The target is the putative Se/S carrier protein-like domain-containing protein from Clostridiaceae.

Target sequence, possibly one domain of the protein: MSLYILFPNHSNGMLMENILIENNIKYTISPTPRELSICCGISIIINKEDRQLVEELIEEESNLKIEGIHELKKKRKKFINI

Starting nanobody, numbered sequentially along the chain: QVQLVESGGGLVQVGGSLRLSCVVSGSVSNIIFMGWYRQAPGKRREMVADIQSDGNTVYAGSVKGRFTISRDNAKKTSYLQMNNVKPEDTGVYYCRLFADDDYWGQGTQVTVSS

All structures and binding outcomes here are computed predictions, not laboratory measurements.

## Round 1

The Phe33→Trp + Gln52→Tyr + Phe98→Ile variant is predicted to associate far less readily than the starting design. Originally, Phe33 in CDR1 lies against the target's His10, Met14, Ile29 and Ile42, Gln52 in CDR2 meets His10, and Phe98 in CDR3 covers Ile29, Ser30, Pro31 and Ile42. The variant has no reliable pose. Larger rings and a reshaped side chain may disturb this mostly nonpolar fit, but their effects cannot be separated.

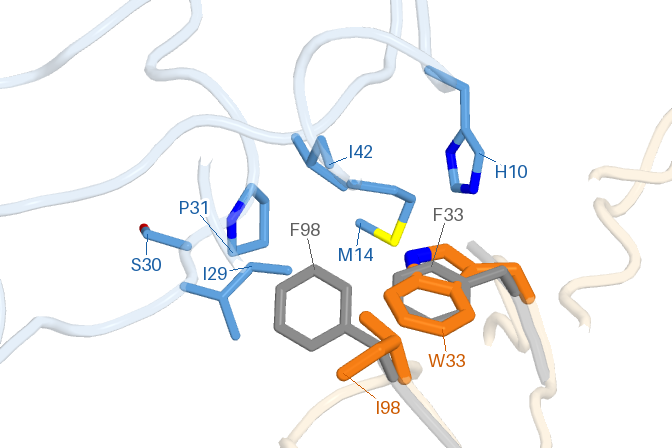
Phe33→Trp and Phe98→Ile laid onto the earlier pose near target His10, Met14, Ile29 and Ile42, with old side chains gray, new ones orange and target residues blue. Only one of the repeated predictions is pictured each time, with dashes for its possible hydrogen bonds; the discussion ignores those that don't recur across predictions.

## Round 2

For Phe98→Tyr + Asp100→Gln + Asp101→Thr, all in CDR3, the prediction is unfavorable. Tyr98 keeps the target's Ile29 and Ile42 but loses Ser30 and Pro31. Gln100 only grazes Pro31, as aspartate did, and Thr101 gives up a salt bridge to target Lys78. The binder's Ile32 also leaves Pro31, and Phe33 leaves both isoleucines, suggesting a general loosening of the hydrophobic contact.

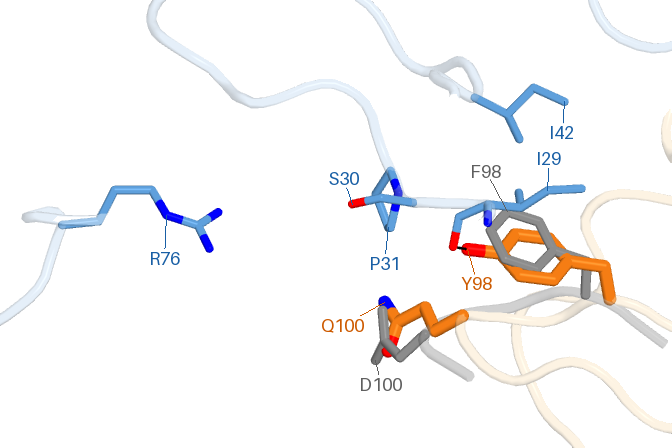
Phe98→Tyr and Asp100→Gln with target Ile29, Ser30, Pro31, Ile42 and Arg76.

## Round 3

With Val58→Gln + Phe98→Pro + Asp100→Glu, predicted binding is greatly diminished. Val58 in CDR2 only brushes the target's His10 and Ser11, and Asp100 is similarly peripheral. No dependable pose emerges. Proline is the likeliest suspect, since it removes a well-packed ring and constrains the CDR3 backbone, though it is not tested alone.

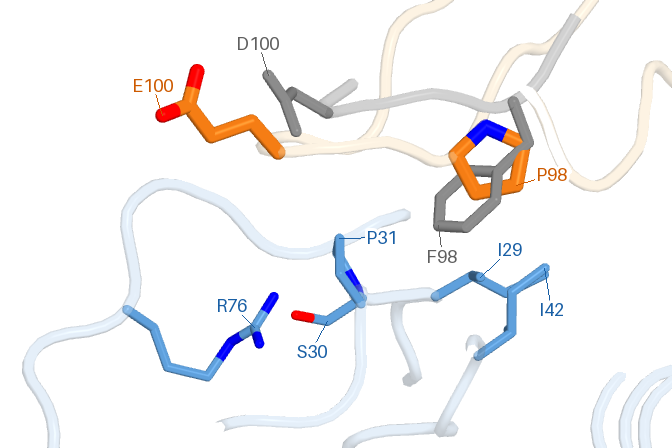
Phe98→Pro and Asp100→Glu with target Ile29, Ser30, Pro31, Ile42 and Arg76.

## Round 4

The Phe33→Gly + Phe98→Ile variant is expected to bind much less readily than the starting design. Both original rings rest on the target's Ile29 and Ile42. Glycine has no side chain to offer them, and isoleucine is shorter and differently shaped than phenylalanine. The variant cannot be placed with confidence, plausibly because too little nonpolar contact remains.

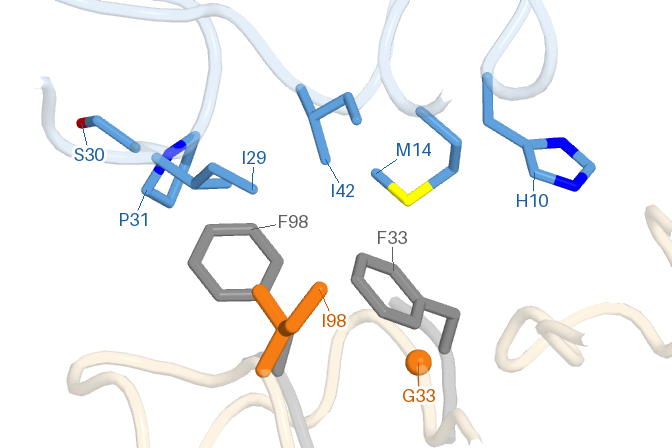
Phe33→Gly and Phe98→Ile with target His10, Met14, Ile29, Pro31 and Ile42.

## Round 5

Phe98→Leu has essentially no predicted effect. Leucine holds the target's Ile29 and Ile42 while releasing Ser30 and Pro31, and the binder's Ile32 gains contact with Ile42, perhaps compensating. Position 98 therefore seems not to require an aromatic ring. The starting design remains the best design so far.

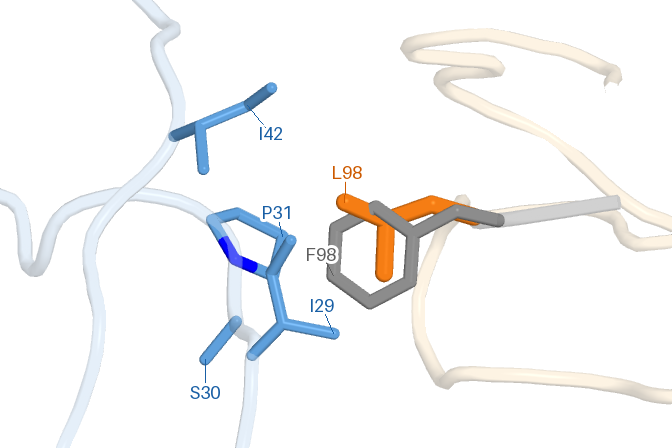
Phe98→Leu with target Ile29, Ser30, Pro31 and Ile42.

## Round 6

With Phe98→Ser, modelled binding is sharply diminished. The packing around the target's Ile29 and Ile42 gives way to an uncertain pose. Set beside leucine, this single substitution suggests that position 98 needs hydrophobic bulk, which a small, polar serine cannot supply.

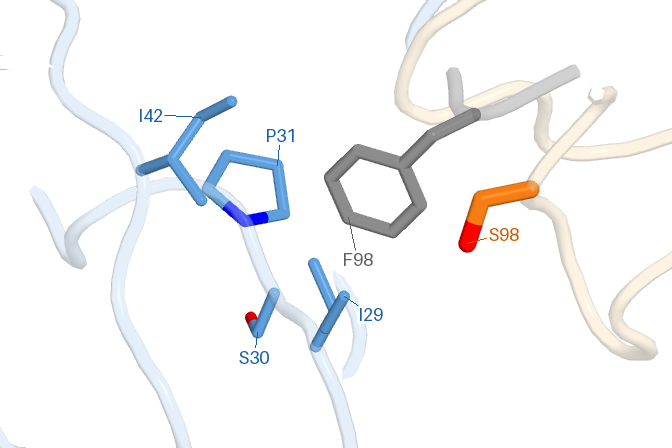
Phe98→Ser with target Ile29, Ser30, Pro31 and Ile42.

## Round 7

The Asp50→Arg variant is predicted to associate far less readily than the best design so far. Asp50 in CDR2 sits against the target's His10 and hydrogen bonds to it, whereas the variant has no reliable pose. Arginine replaces a short hydrogen bond acceptor with a long, positive donor, so both size and chemistry may be mismatched to the histidine.

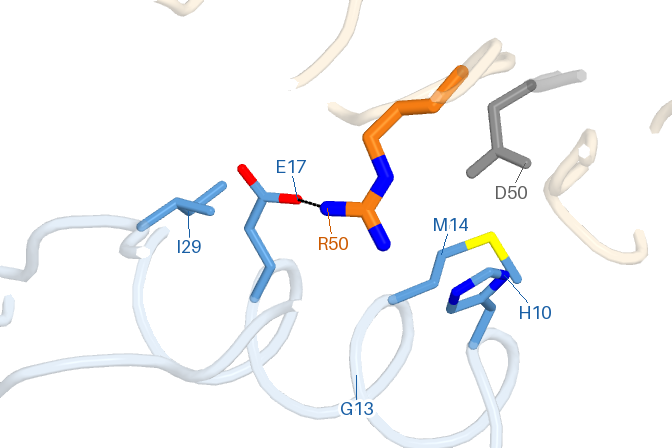
Asp50→Arg with target His10, Gly13, Met14, Glu17 and Ile29.

## Round 8

Phe33→Tyr + Asp50→Thr + Asp100→Tyr is computed to be unfavorable. It adds a hydroxyl to a ring in largely nonpolar surroundings, removes the carboxylate that bonds to the target's His10, and puts bulk at the edge near Pro31. The new contacts are too uncertain to read, and any of the three could contribute.

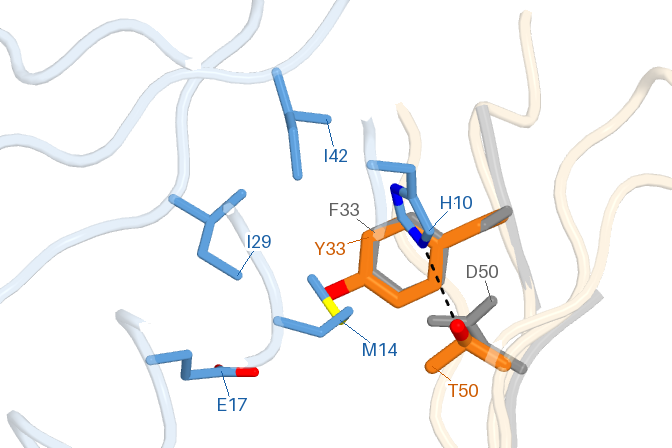
Phe33→Tyr and Asp50→Thr with target His10, Met14, Glu17, Ile29 and Ile42.

## Round 9

In the presence of Arg96→Gly + Ala99→Val, predicted binding falls steeply. Arg96 in CDR3 forms a salt bridge with the target's Glu17 and leans on Ile29, while Ala99 scarcely reaches Pro31. The variant finds no convincing pose. Glycine can replace neither of arginine's roles, which is the likelier explanation, although valine may add to the loss.

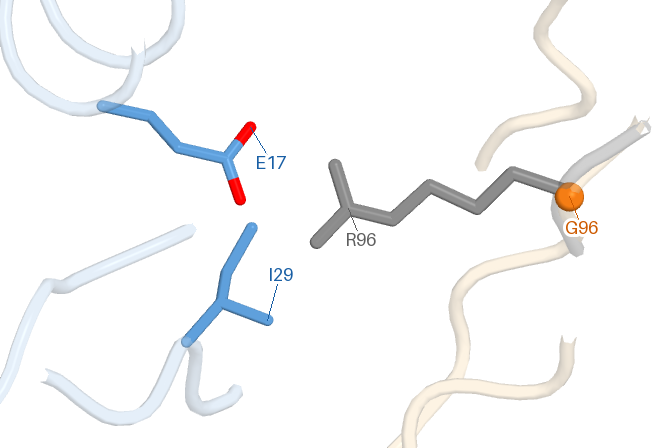
Arg96→Gly laid onto the earlier pose, with target Glu17 and Ile29.

## Round 10

The Phe98→Val + Asp100→Asn variant is expected to associate less readily than the best design so far. Its pose is unresolved. Valine is hydrophobic but shorter than leucine, and may not span the target's Ile29 and Ile42. Asparagine also removes a charge at the margin near Pro31, so valine is not isolated as the cause.

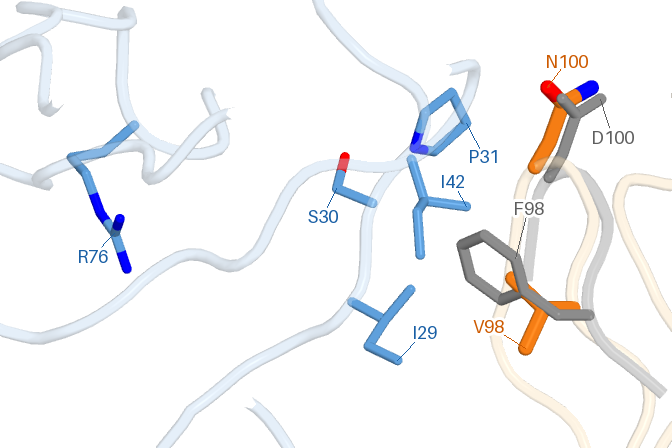
Phe98→Val and Asp100→Asn with target Ile29, Ser30, Pro31, Ile42 and Arg76.

## Round 11

For Gln52→Pro, the prediction is favorable. Proline rests on the target's His10 as glutamine did, and the binder's Ile32 gains contact with target Gly41. A compact, rigid ring may steady CDR2 against the histidine and let CDR1 settle closer. This variant becomes the best design so far.

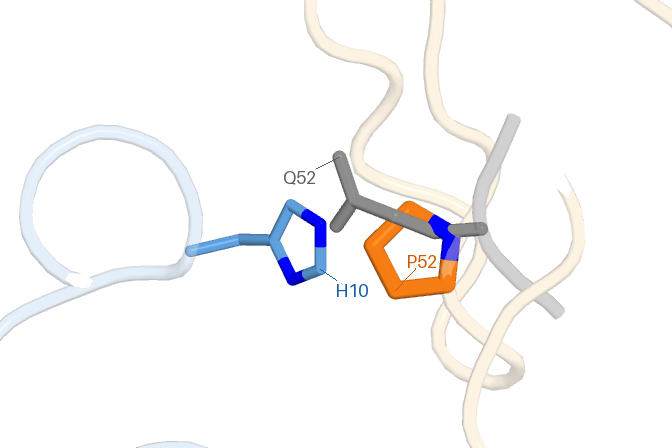
Gln52→Pro with target His10.

## Round 12

Adding Phe98→Trp + Asp102→Tyr greatly diminishes predicted binding. Asp102 in CDR3 touches the target's Ile29 and sits near the like-charged Glu17. Tyrosine would remove that repulsion, yet the variant has no trustworthy pose. Positions 98 and 102 both border Ile29, so two enlarged side chains may crowd it.

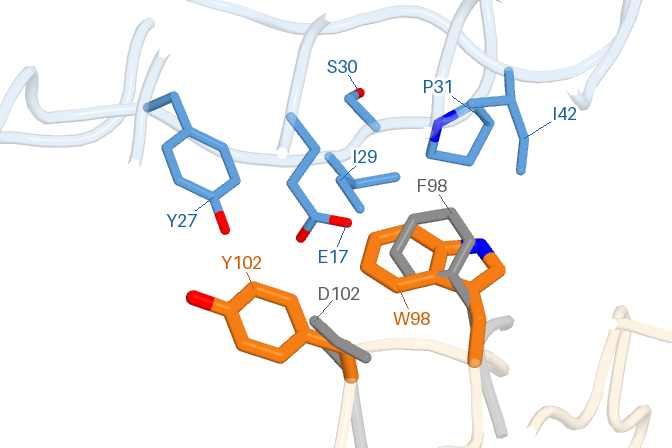
Phe98→Trp and Asp102→Tyr with target Glu17, Tyr27, Ile29, Pro31 and Ile42.

## Round 13

The Phe98→Leu + Asp101→Ser variant is predicted to associate more readily than the best design so far, and replaces it. Leucine again keeps the target's Ile29 and Ile42 but not Ser30 or Pro31. Asp101 has already lost its Lys78 salt bridge in the Pro52 design, and serine makes no lasting contact either. The contacts do not explain the gain. Leucine alone was neutral before Pro52 was present, so the serine or the combination may be responsible.

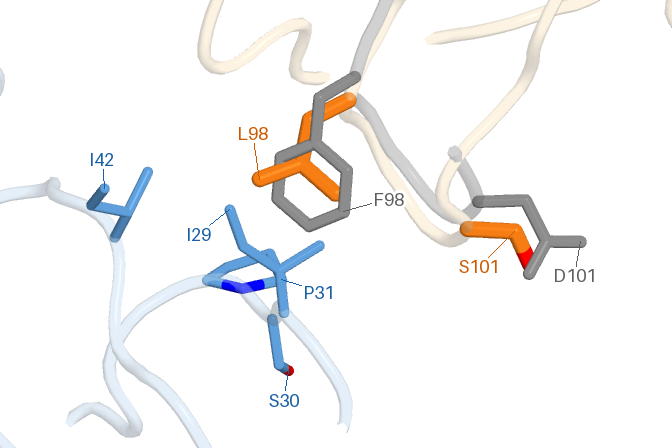
Phe98→Leu and Asp101→Ser with target Ile29, Ser30, Pro31 and Ile42.

## Round 14

Ile31→Met + Asp100→Glu + Tyr103→Arg is computed to be favorable, and all three are carried forward. Positions 31 in CDR1 and 103 in CDR3 make no stable target contact before or after, and Glu100 just reaches the target's Pro31. The binder's Leu98 now packs against Pro31 as well. The benefit may come indirectly through loop positioning, and cannot be assigned to one substitution.

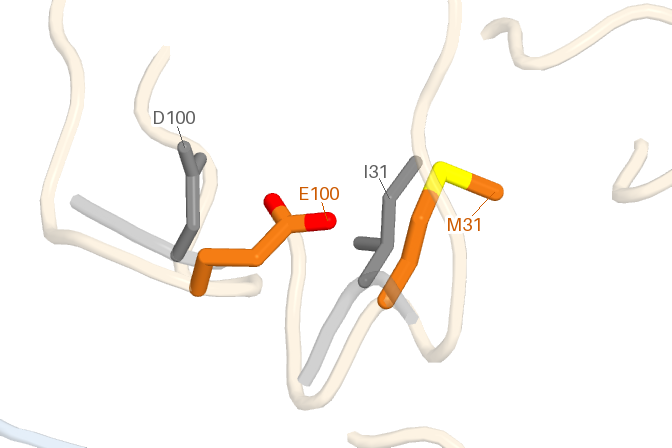
Asp100→Glu and Ile31→Met, with no target residue close enough to be drawn.

## Round 15

With Pro52→Asp + Leu98→Ile + Asp102→Met, modelled binding is strongly diminished and the pose becomes unreliable. Aspartate removes the proline beside the target's His10, and methionine replaces the acid near Glu17 and Ile29. Isoleucine branches closer to the backbone than leucine and may fit the surface around Ile29 and Ile42 poorly. Every Ile98 variant has fared badly, but always alongside other substitutions.

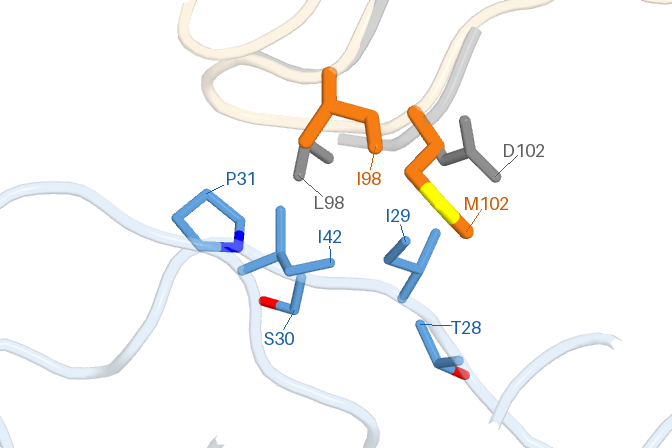
Leu98→Ile and Asp102→Met laid onto the earlier pose, with target Thr28, Ile29, Ser30, Pro31 and Ile42.

## Round 16

The Ser29→Asp variant is expected to associate about as readily as the best design so far, and is not kept. Neither side chain at this CDR1 position contacts the target consistently, which probably explains why the added charge matters little.

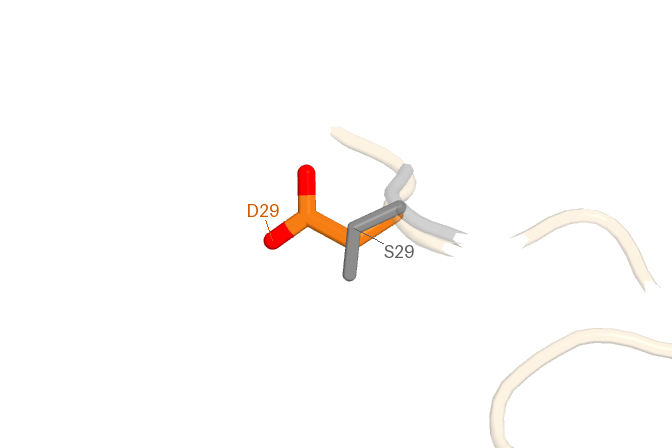
Ser29→Asp, with no target residue close enough to be drawn.

## The final design

The best design overall comes from round 14 and carries Ile31→Met + Gln52→Pro + Phe98→Leu + Asp100→Glu + Asp101→Ser + Tyr103→Arg. It is predicted to bind far better than the starting design, with moderate confidence in the modelled interface.

Final sequence: QVQLVESGGGLVQVGGSLRLSCVVSGSVSNMIFMGWYRQAPGKRREMVADIPSDGNTVYAGSVKGRFTISRDNAKKTSYLQMNNVKPEDTGVYYCRLLAESDRWGQGTQVTVSS

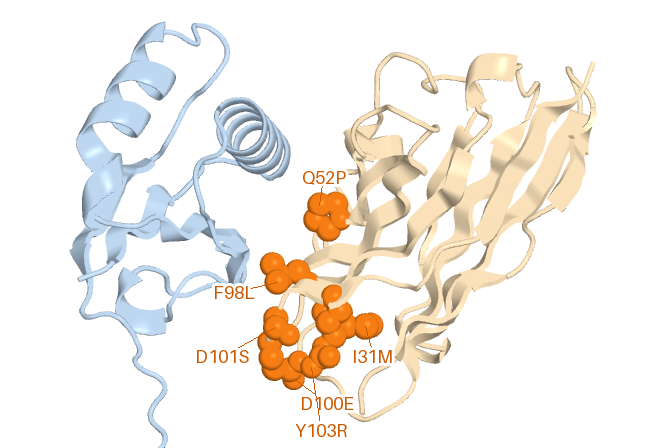
The whole final complex, with the target pale blue, the binder pale orange and side chains that differ from the start as orange spheres.

## What this target wants

The predictions favor hydrophobic cover for the target's Ile29, Pro31 and Ile42. Leucine or phenylalanine at binder position 98 supplies it, supported by Phe33 on His10 and Ile42, and by Ile32 on Pro31, Cys40 and Gly41. At the target's His10, they favor a short acceptor, Asp50, together with the compact Pro52, the only substitution to improve the prediction on its own.

The favored designs also keep binder Arg96 paired with target Glu17, and framework Arg44 against target Ile21, although position 44 is never varied. Binder Asp102 stays on Ile29 despite its nearness to Glu17, and both variants replacing it fare much worse, with other changes present. The starting salt bridge to target Lys78 appears dispensable, and peripheral binder positions such as 29, 31, 100, 101 and 103 seem to have room for change.

The clearest things to avoid are serine at 98 and arginine at 50, each strongly unfavorable alone in the predictions. Evidence from combined substitutions also argues, less directly, against replacing Phe33, removing Arg96, or giving position 98 proline, a β-branched side chain or a larger aromatic ring.